# Side-chain swaps in a minibinder against a cyanobacterial N-acetyltransferase

The target was an N-acetyltransferase from Cyanophyceae.

Target sequence: MKNLTIRVVKTEPELAAMLYQRWLVLRKPLGMPRGTESDRYDGNALHVIAVNLDPAVSASQSLLQPVIGSARLRELSPGVGSIAYVAVLPGFQHQGIGSALIQHLIELAKEQSFSQLRVMARASVIRFYQRFGFVARAETVNYLGTPHRFMDLNLNG

Starting minibinder: GEKLIFLKDFSKDPDYEIYVDSNNNIRIYDKESKKFVYSLPYSKAAKEVMKDYLKFVVEELKKEKK

This is the structural model for those sequences.
Amino acid sequence: MKNLTIRVVKTEPELAAMLYQRWLVLRKPLGMPRGTESDRYDGNALHVIAVNLDPAVSASQSLLQPVIGSARLRELSPGVGSIAYVAVLPGFQHQGIGSALIQHLIELAKEQSFSQLRVMARASVIRFYQRFGFVARAETVNYLGTPHRFMDLNLNG
Amino acid sequence: GEKLIFLKDFSKDPDYEIYVDSNNNIRIYDKESKKFVYSLPYSKAAKEVMKDYLKFVVEELKKEKK
């Protein structure tokens, strides 16, 4: 993907675009309304966005960034980070954007001195997280009508 | 010479026109300022999602003018 930038959200317009993109990807397909894409933890989390901006186009006249993917990192408990809301716009999936988001979150988790990361992954994407060293726990959890499993990554390398 | 293809069905707002360029990027033209003000990679395979997202973008661009 040309002109891809992975970074933490910096502005309210960026946050609004991230939340809309999150809803489009993770909630609208389930018939869920606006508002269901956020939770009470969003205010104290690090939000990472994937932005694709062609510098040859006059997008500099807008504070609105072209958010095509996002993911969230928050502290779950002392020393343990939680990854949630990993979302890439349809049509841009399977182009390494999800991988870039996760790699960035791992770097942020190390900067926060977390010793462990946790994600609750749909059964269909467990292999994606395994590529980063996440290990799936045995128990299945039903979330939003689909089987999920918690997966953990040890950062004490 | 870059060619722009007009995407008539992508904007309901009379002051914003949406195009795709030869690099497969969406470009939004603001007729009032006579400038392109936004760009996003286009995915034809996800056309309906792209239309929904760009509707949101146009509304946000209008808010910036206040």

Every structure and binding effect below was computed rather than measured, so however plausible, each is only a prediction.

## K35R+F56A

In the starting design, K35 made no steady contact, while F56, on the binder's helix, lay against target A16, A17 and Y20. Together, the swaps severely compromised predicted affinity.

The mutant could not be placed reliably on the target. Losing the large ring seemed the likelier cause, though neither swap was tried alone.

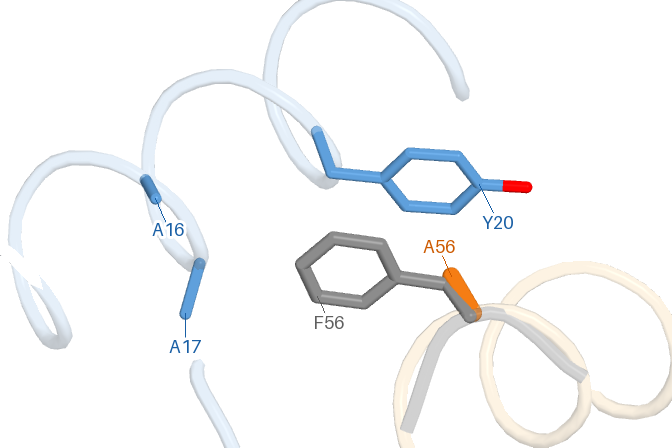
F56A beside target A16, A17 and Y20, with the old side chain gray, the new one orange and target residues blue. Only one of the repeated predictions is pictured each time, with dashes for its possible hydrogen bonds; the text goes by what most predictions agree on, which may be fewer bonds.

## F36I+F56L+V57L+E60R

Binder F36 grazed target S58, F56 covered A16, A17 and Y20, and binder V57 and E60 both touched target L64. Modeling suggested that the mutant lost much of its affinity.

I36 and L57 found new partners and R60 made only glancing contact. L56 reached Y20 but neither alanine, suggesting that leucine was too small for this patch.

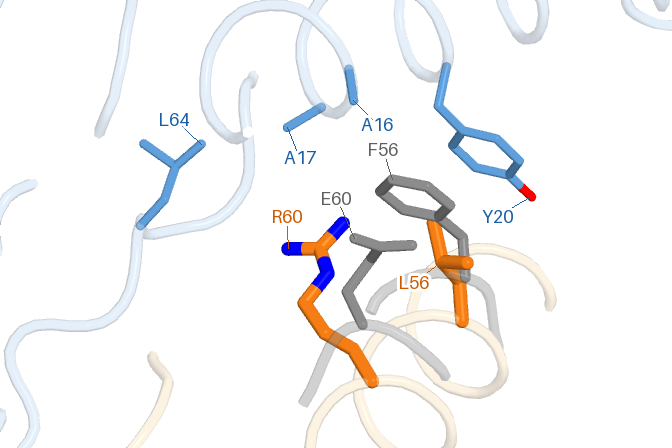
F56L and E60R with target A16, A17, Y20 and L64.

## L40M+L54M

L40, on the binder's fourth strand, rested against target P66, while helix residue L54 had no steady contact. This mutant came out ahead of the starting design in predicted binding and became the current lead.

M40 kept P66, M54 stayed off the target, and binder P41 gained target M1. Flexible methionine may have fitted more comfortably, but the contacts did not clearly explain the gain.

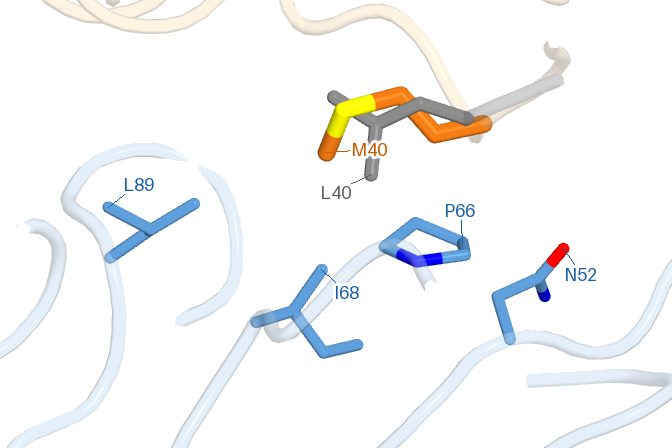
L40M among target N52, P66, I68 and L89.

## F36Y+E60D

Binder F36 had no steady partner in the current lead, and E60 leaned on target L64. The predicted outcome was a large loss of binding.

Y36 and D60 only brushed the target, and binder E64 lost its hydrogen bond to target S62. Aspartate offers less carbon for touching a leucine, but so does any short side chain, and the size of the drop remained unexplained.

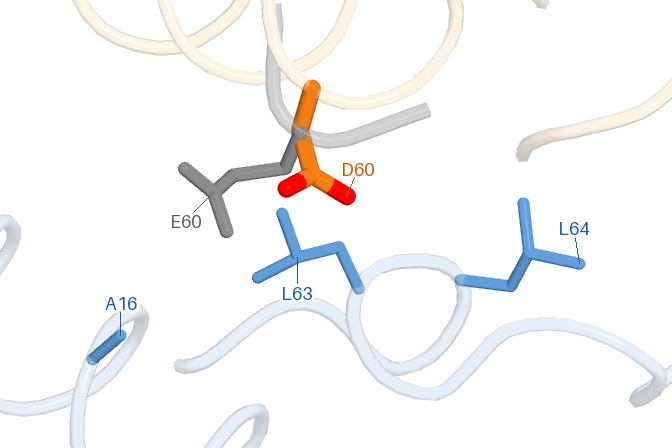
E60D near target A16, L63 and L64.

## P41K+S43V+M50K+E60P

Binder P41, S43 and M50 all touched target F92, with P41 also reaching M1 and N52, and S43 reaching G91. Binder E60 met target L64. The computed verdict: a far worse binder.

No trustworthy complex emerged. Two lysines beside an aromatic ring and a proline within the helix were all plausible culprits.

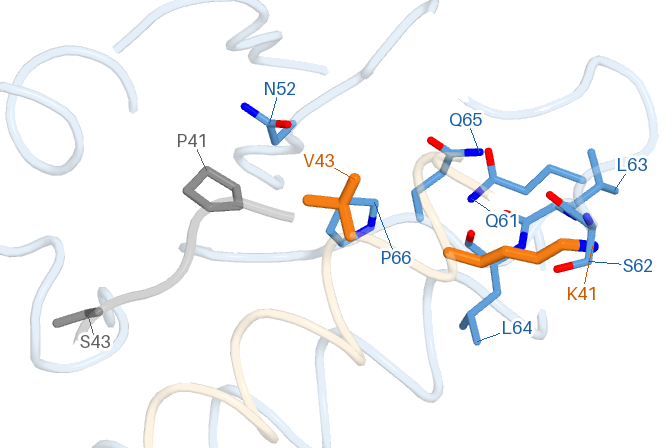
P41K and S43V laid onto the earlier design's pose, with target N52 and Q61 through P66.

## D52L+F56V

Binder D52 hydrogen-bonded to target Y20, touched L24 and formed a salt bridge with K28. F56 sat against A17 and Y20. With both swaps in place, predicted affinity fell sharply.

The binding mode became uncertain. Leucine can supply neither polar interaction and valine is much smaller than phenylalanine, so two anchors were probably weakened at once.

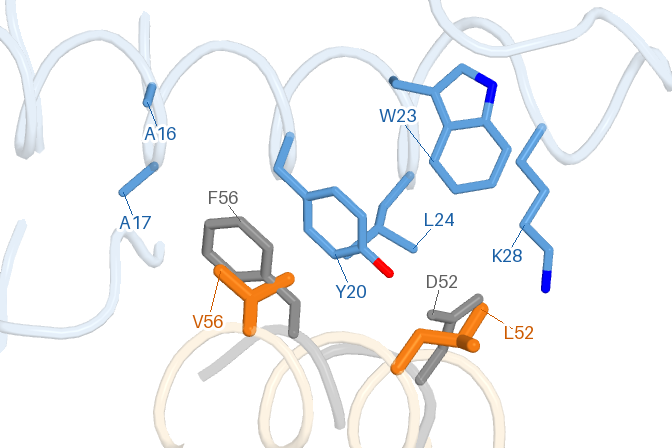
D52L and F56V facing target A16, A17, Y20, W23, L24 and K28.

## S43D+E64K

Binder loop residue S43 touched target G91 and F92, while E64, near the helix's end, hydrogen-bonded to target S62. Modeling indicated that the binder lost affinity.

D43 kept only G91, K64 traded S62 for target L63, and binder M50 left F92, although M40 reached it. A charge at position 43 may have unsettled the packing around that ring.

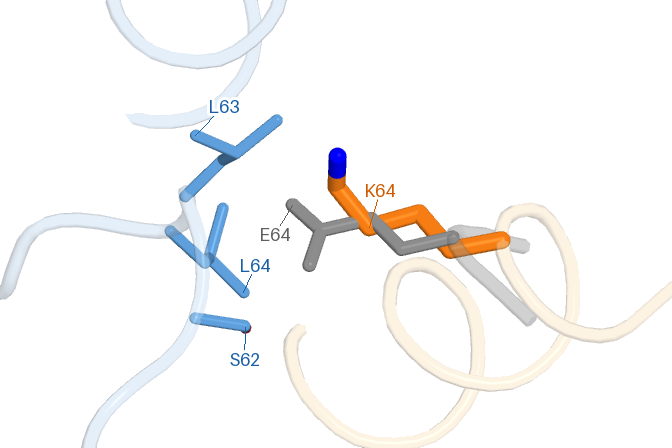
E64K with target S62, L63 and L64.

## S43D+F56Y

Binder S43 bordered target G91 and F92, and F56 lay over A17 and Y20. Against the current lead, this pair was predicted to bind far worse.

D43 hydrogen-bonded to the backbone of G91, and Y56 to that of A16 and A17, yet M50 lost F92 and D52 lost L24. The drop exceeded that of S43D+E64K, hinting that tyrosine's hydroxyl was costly despite its new bonds.

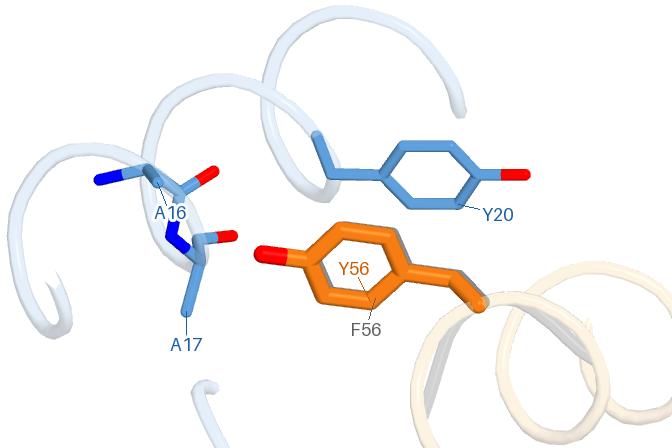
F56Y against target A16, A17 and Y20.

## N25A+S43E+V57L+E64M

Binder N25 skimmed target D54, and S43 touched G91 and F92. Binder V57 met target L64, and E64 bonded to S62. The result was a loss of modeled binding.

L57 added target P66, and M64 reached target P13, L63 and L64. However, A25 lost contact, and binder D21 came close to the like-charged target D54. That repulsion, or the new charge beside F92, may have outweighed the extra packing.

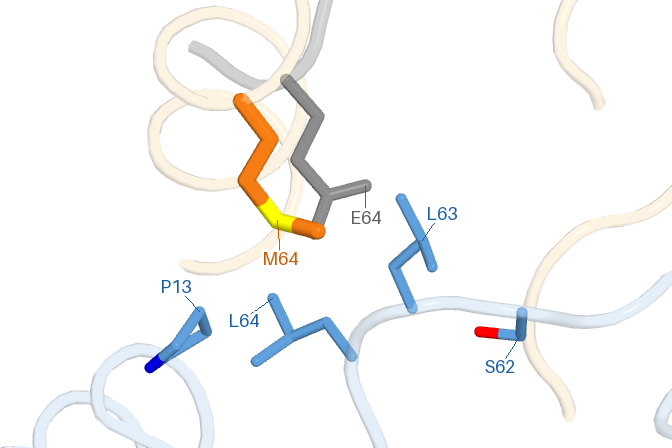
E64M with target P13, S62, L63 and L64.

## V37T+Y38V+P41Y+D52Q

On the binder's fourth strand, V37 grazed target Q61, Y38 covered target L64 and P66, and P41 touched M1, N52 and F92. Binder D52 engaged Y20, L24 and K28. The prediction: much weaker binding.

V38 kept only P66 and Y41 only F92. Q52 hydrogen-bonded to Y20 and K28 but could not form a salt bridge. Thinner strand packing and the missing charge could both have contributed.

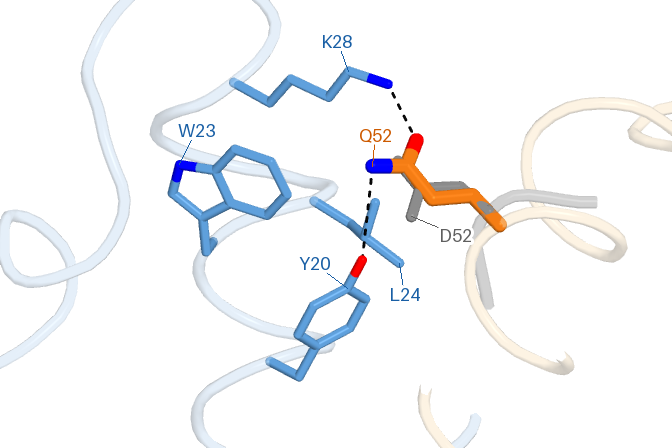
D52Q beside target Y20, W23, L24 and K28.

## F36L+A46L

Binder F36 lacked a steady partner, and loop residue A46 touched target P90. Introduced together, the two leucines lowered predicted affinity.

L36 gained target A56, V57 and a backbone hydrogen bond with S58. L46 kept P90, but binder V49 lost it, M50 lost F92 and D52 lost L24. The bulkier loop residue may have nudged the helix out of place.

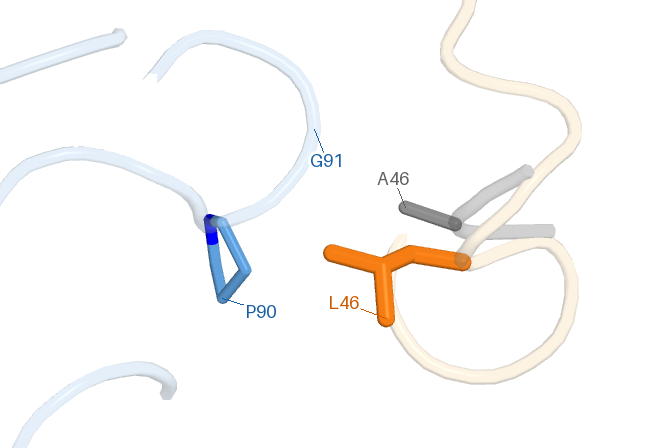
A46L next to target P90 and G91.

## V37I+S39V+Y53L+E64R

Binder V37 brushed target Q61, S39 touched target V57, and E64 bonded to S62. Binder Y53 lay against Y20 and L24 and hydrogen-bonded to the backbone of V67. Modeling suggested that the binder retained about the same affinity, and the current lead stayed.

I37 settled against Q61, V39 met P66, and R64 reached P13. L53 kept Y20 and L24 without the hydrogen bond, so that bond was either dispensable or offset by the other swaps.

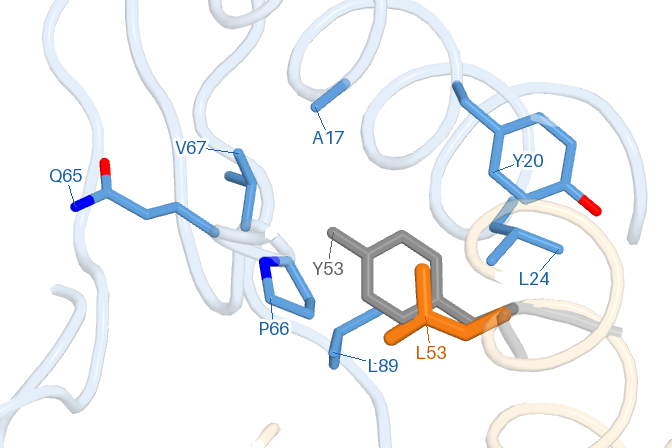
Y53L among target A17, Y20, L24, P66, V67 and L89.

## E60M+E64L

Binder E60 touched target L64, and binder E64 hydrogen-bonded to target S62. This mutant beat the current lead in predicted binding and replaced it.

M60 lay against target P13 and A16, and the binder's new L64 against target P13 and L63. These nonpolar partners probably suited uncharged side chains better than glutamates, enough to make up for the lost bond.

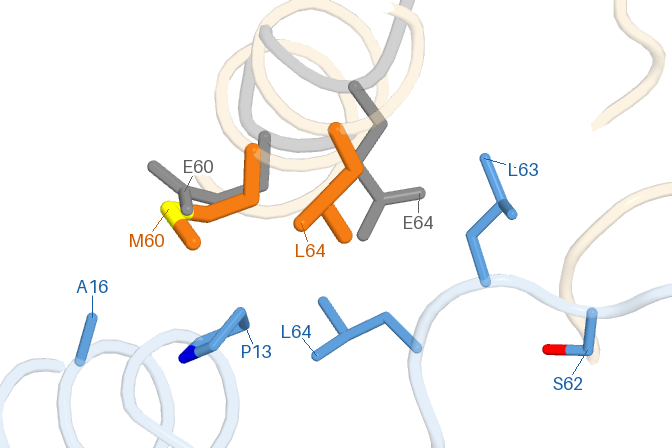
E60M and E64L with target P13, A16, S62, L63 and L64.

## M40E+F56L

Binder M40 rested on target P66, and F56 spanned A16, A17 and Y20. The computed outcome was a steep loss of binding.

The model gave no dependable placement. Pressing a charge against proline while shrinking the ring at position 56 probably weakened both the strand's and the helix's hold.

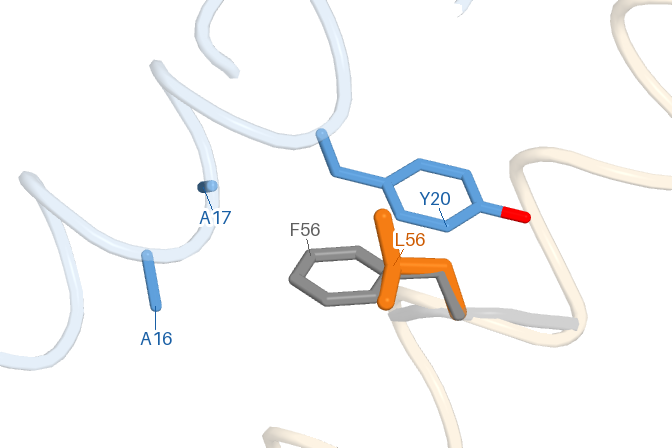
F56L laid onto the earlier design's pose, with target A16, A17 and Y20.

## Y42V+D52I

Binder Y42 only skimmed target F92, whereas D52 bonded to Y20 and K28 and touched L24. The modeled result: a much poorer binder.

V42 still skimmed F92. I52 stayed against Y20 and L24 but lost both the hydrogen bond and the salt bridge, suggesting that packing alone was not enough here.

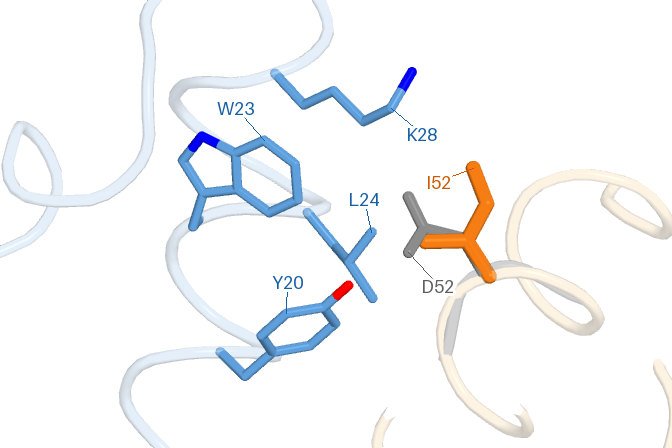
D52I with target Y20, W23, L24 and K28.

## F6Y+I18V+S22E+M60A

Binder F6, I18 and S22 made no steady target contact, while M60 touched target P13 and A16. Together, the four swaps improved predicted affinity, and this mutant became the current lead.

Y6, V18 and E22 stayed off the target, and A60 only grazed target L64. The contacts did not explain the gain. Methionine's bulk was apparently unnecessary, and alanine may have favored the helix, but no swap was isolated.

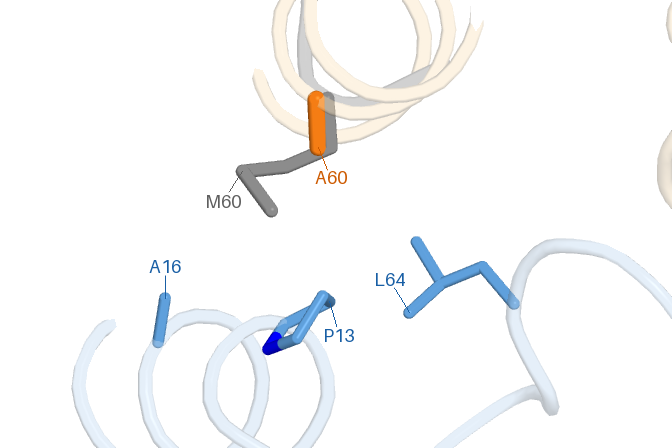
M60A near target P13, A16 and L64.

## S43D+F56Y

This pair returned on the updated lead, where binder S43 touched target G91 and F92, and F56 covered A16, A17 and Y20. Modeling suggested that the binder lost affinity.

Both new residues again formed hydrogen bonds to the target's backbone, but binder A46 lost P90, M50 lost F92 and Y53 lost Q21. The polar bonds seemed to come at the expense of neighboring packing.

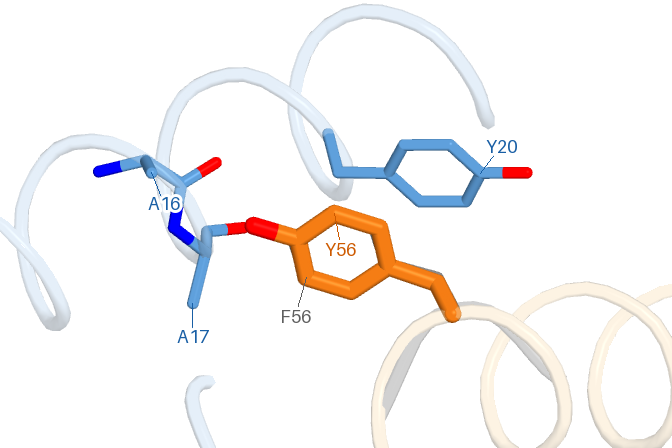
F56Y beside target A16, A17 and Y20.

## V49I+D52N+Y53Q+F56L

Along the binder's helix, V49 touched target P90, D52 bonded to Y20 and K28, and F56 covered A16, A17 and Y20. Y53 met Y20, Q21, L24, L89 and the backbone of V67. Compared with the current lead, predicted binding was far worse.

No convincing complex formed, probably because one charge and two rings vanished from the same helix face.

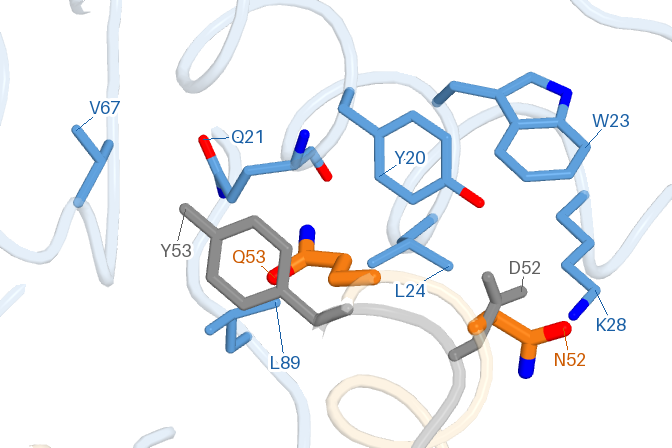
Y53Q and D52N laid onto the earlier design's pose, with target Y20, Q21, L24, K28, V67 and L89.

## What this target wants from a binder

The best design carried F6Y+I18V+S22E+L40M+L54M+E60A+E64L. It had a confidently modeled interface and was predicted to bind far better than the start.

Final minibinder: GEKLIYLKDFSKDPDYEVYVDENNNIRIYDKESKKFVYSMPYSKAAKEVMKDYMKFVVEALKKLKK

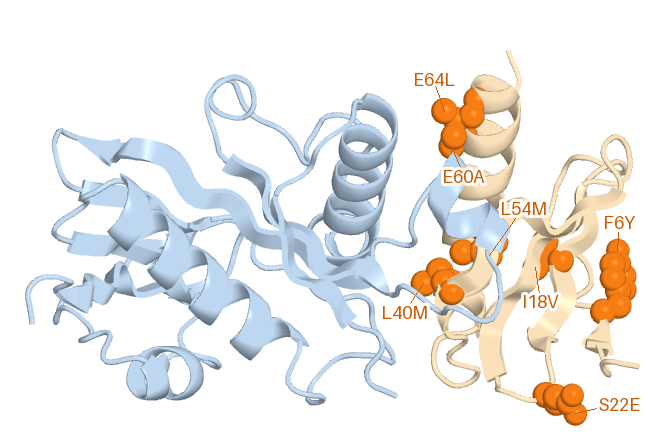
The whole final complex, with the target pale blue, the binder pale orange and side chains that differ from the start as orange spheres.

The predictions favored a binder helix with phenylalanine at 56, over target A16, A17 and Y20, and aspartate at 52, bonding to Y20 and K28. Every mutant that changed either fared worse, though always alongside other swaps. Binder position 53 carried tyrosine against Y20 and L24, with leucine tolerated in one combination. Near the helix's end, uncharged residues did best: alanine or methionine at 60, and leucine at 64 against target P13 and L63.

On the binder's strand, the models favored Y38 and M40 against target P66, and P41 against F92. The small S43 and A46, together with V49 and M50, covered the target loop from P90 to F92.

The predictions argued against charges at binder positions 40, 43 and 50, extra bulk at 46, and new hydrogen bonds gained at the cost of nonpolar packing.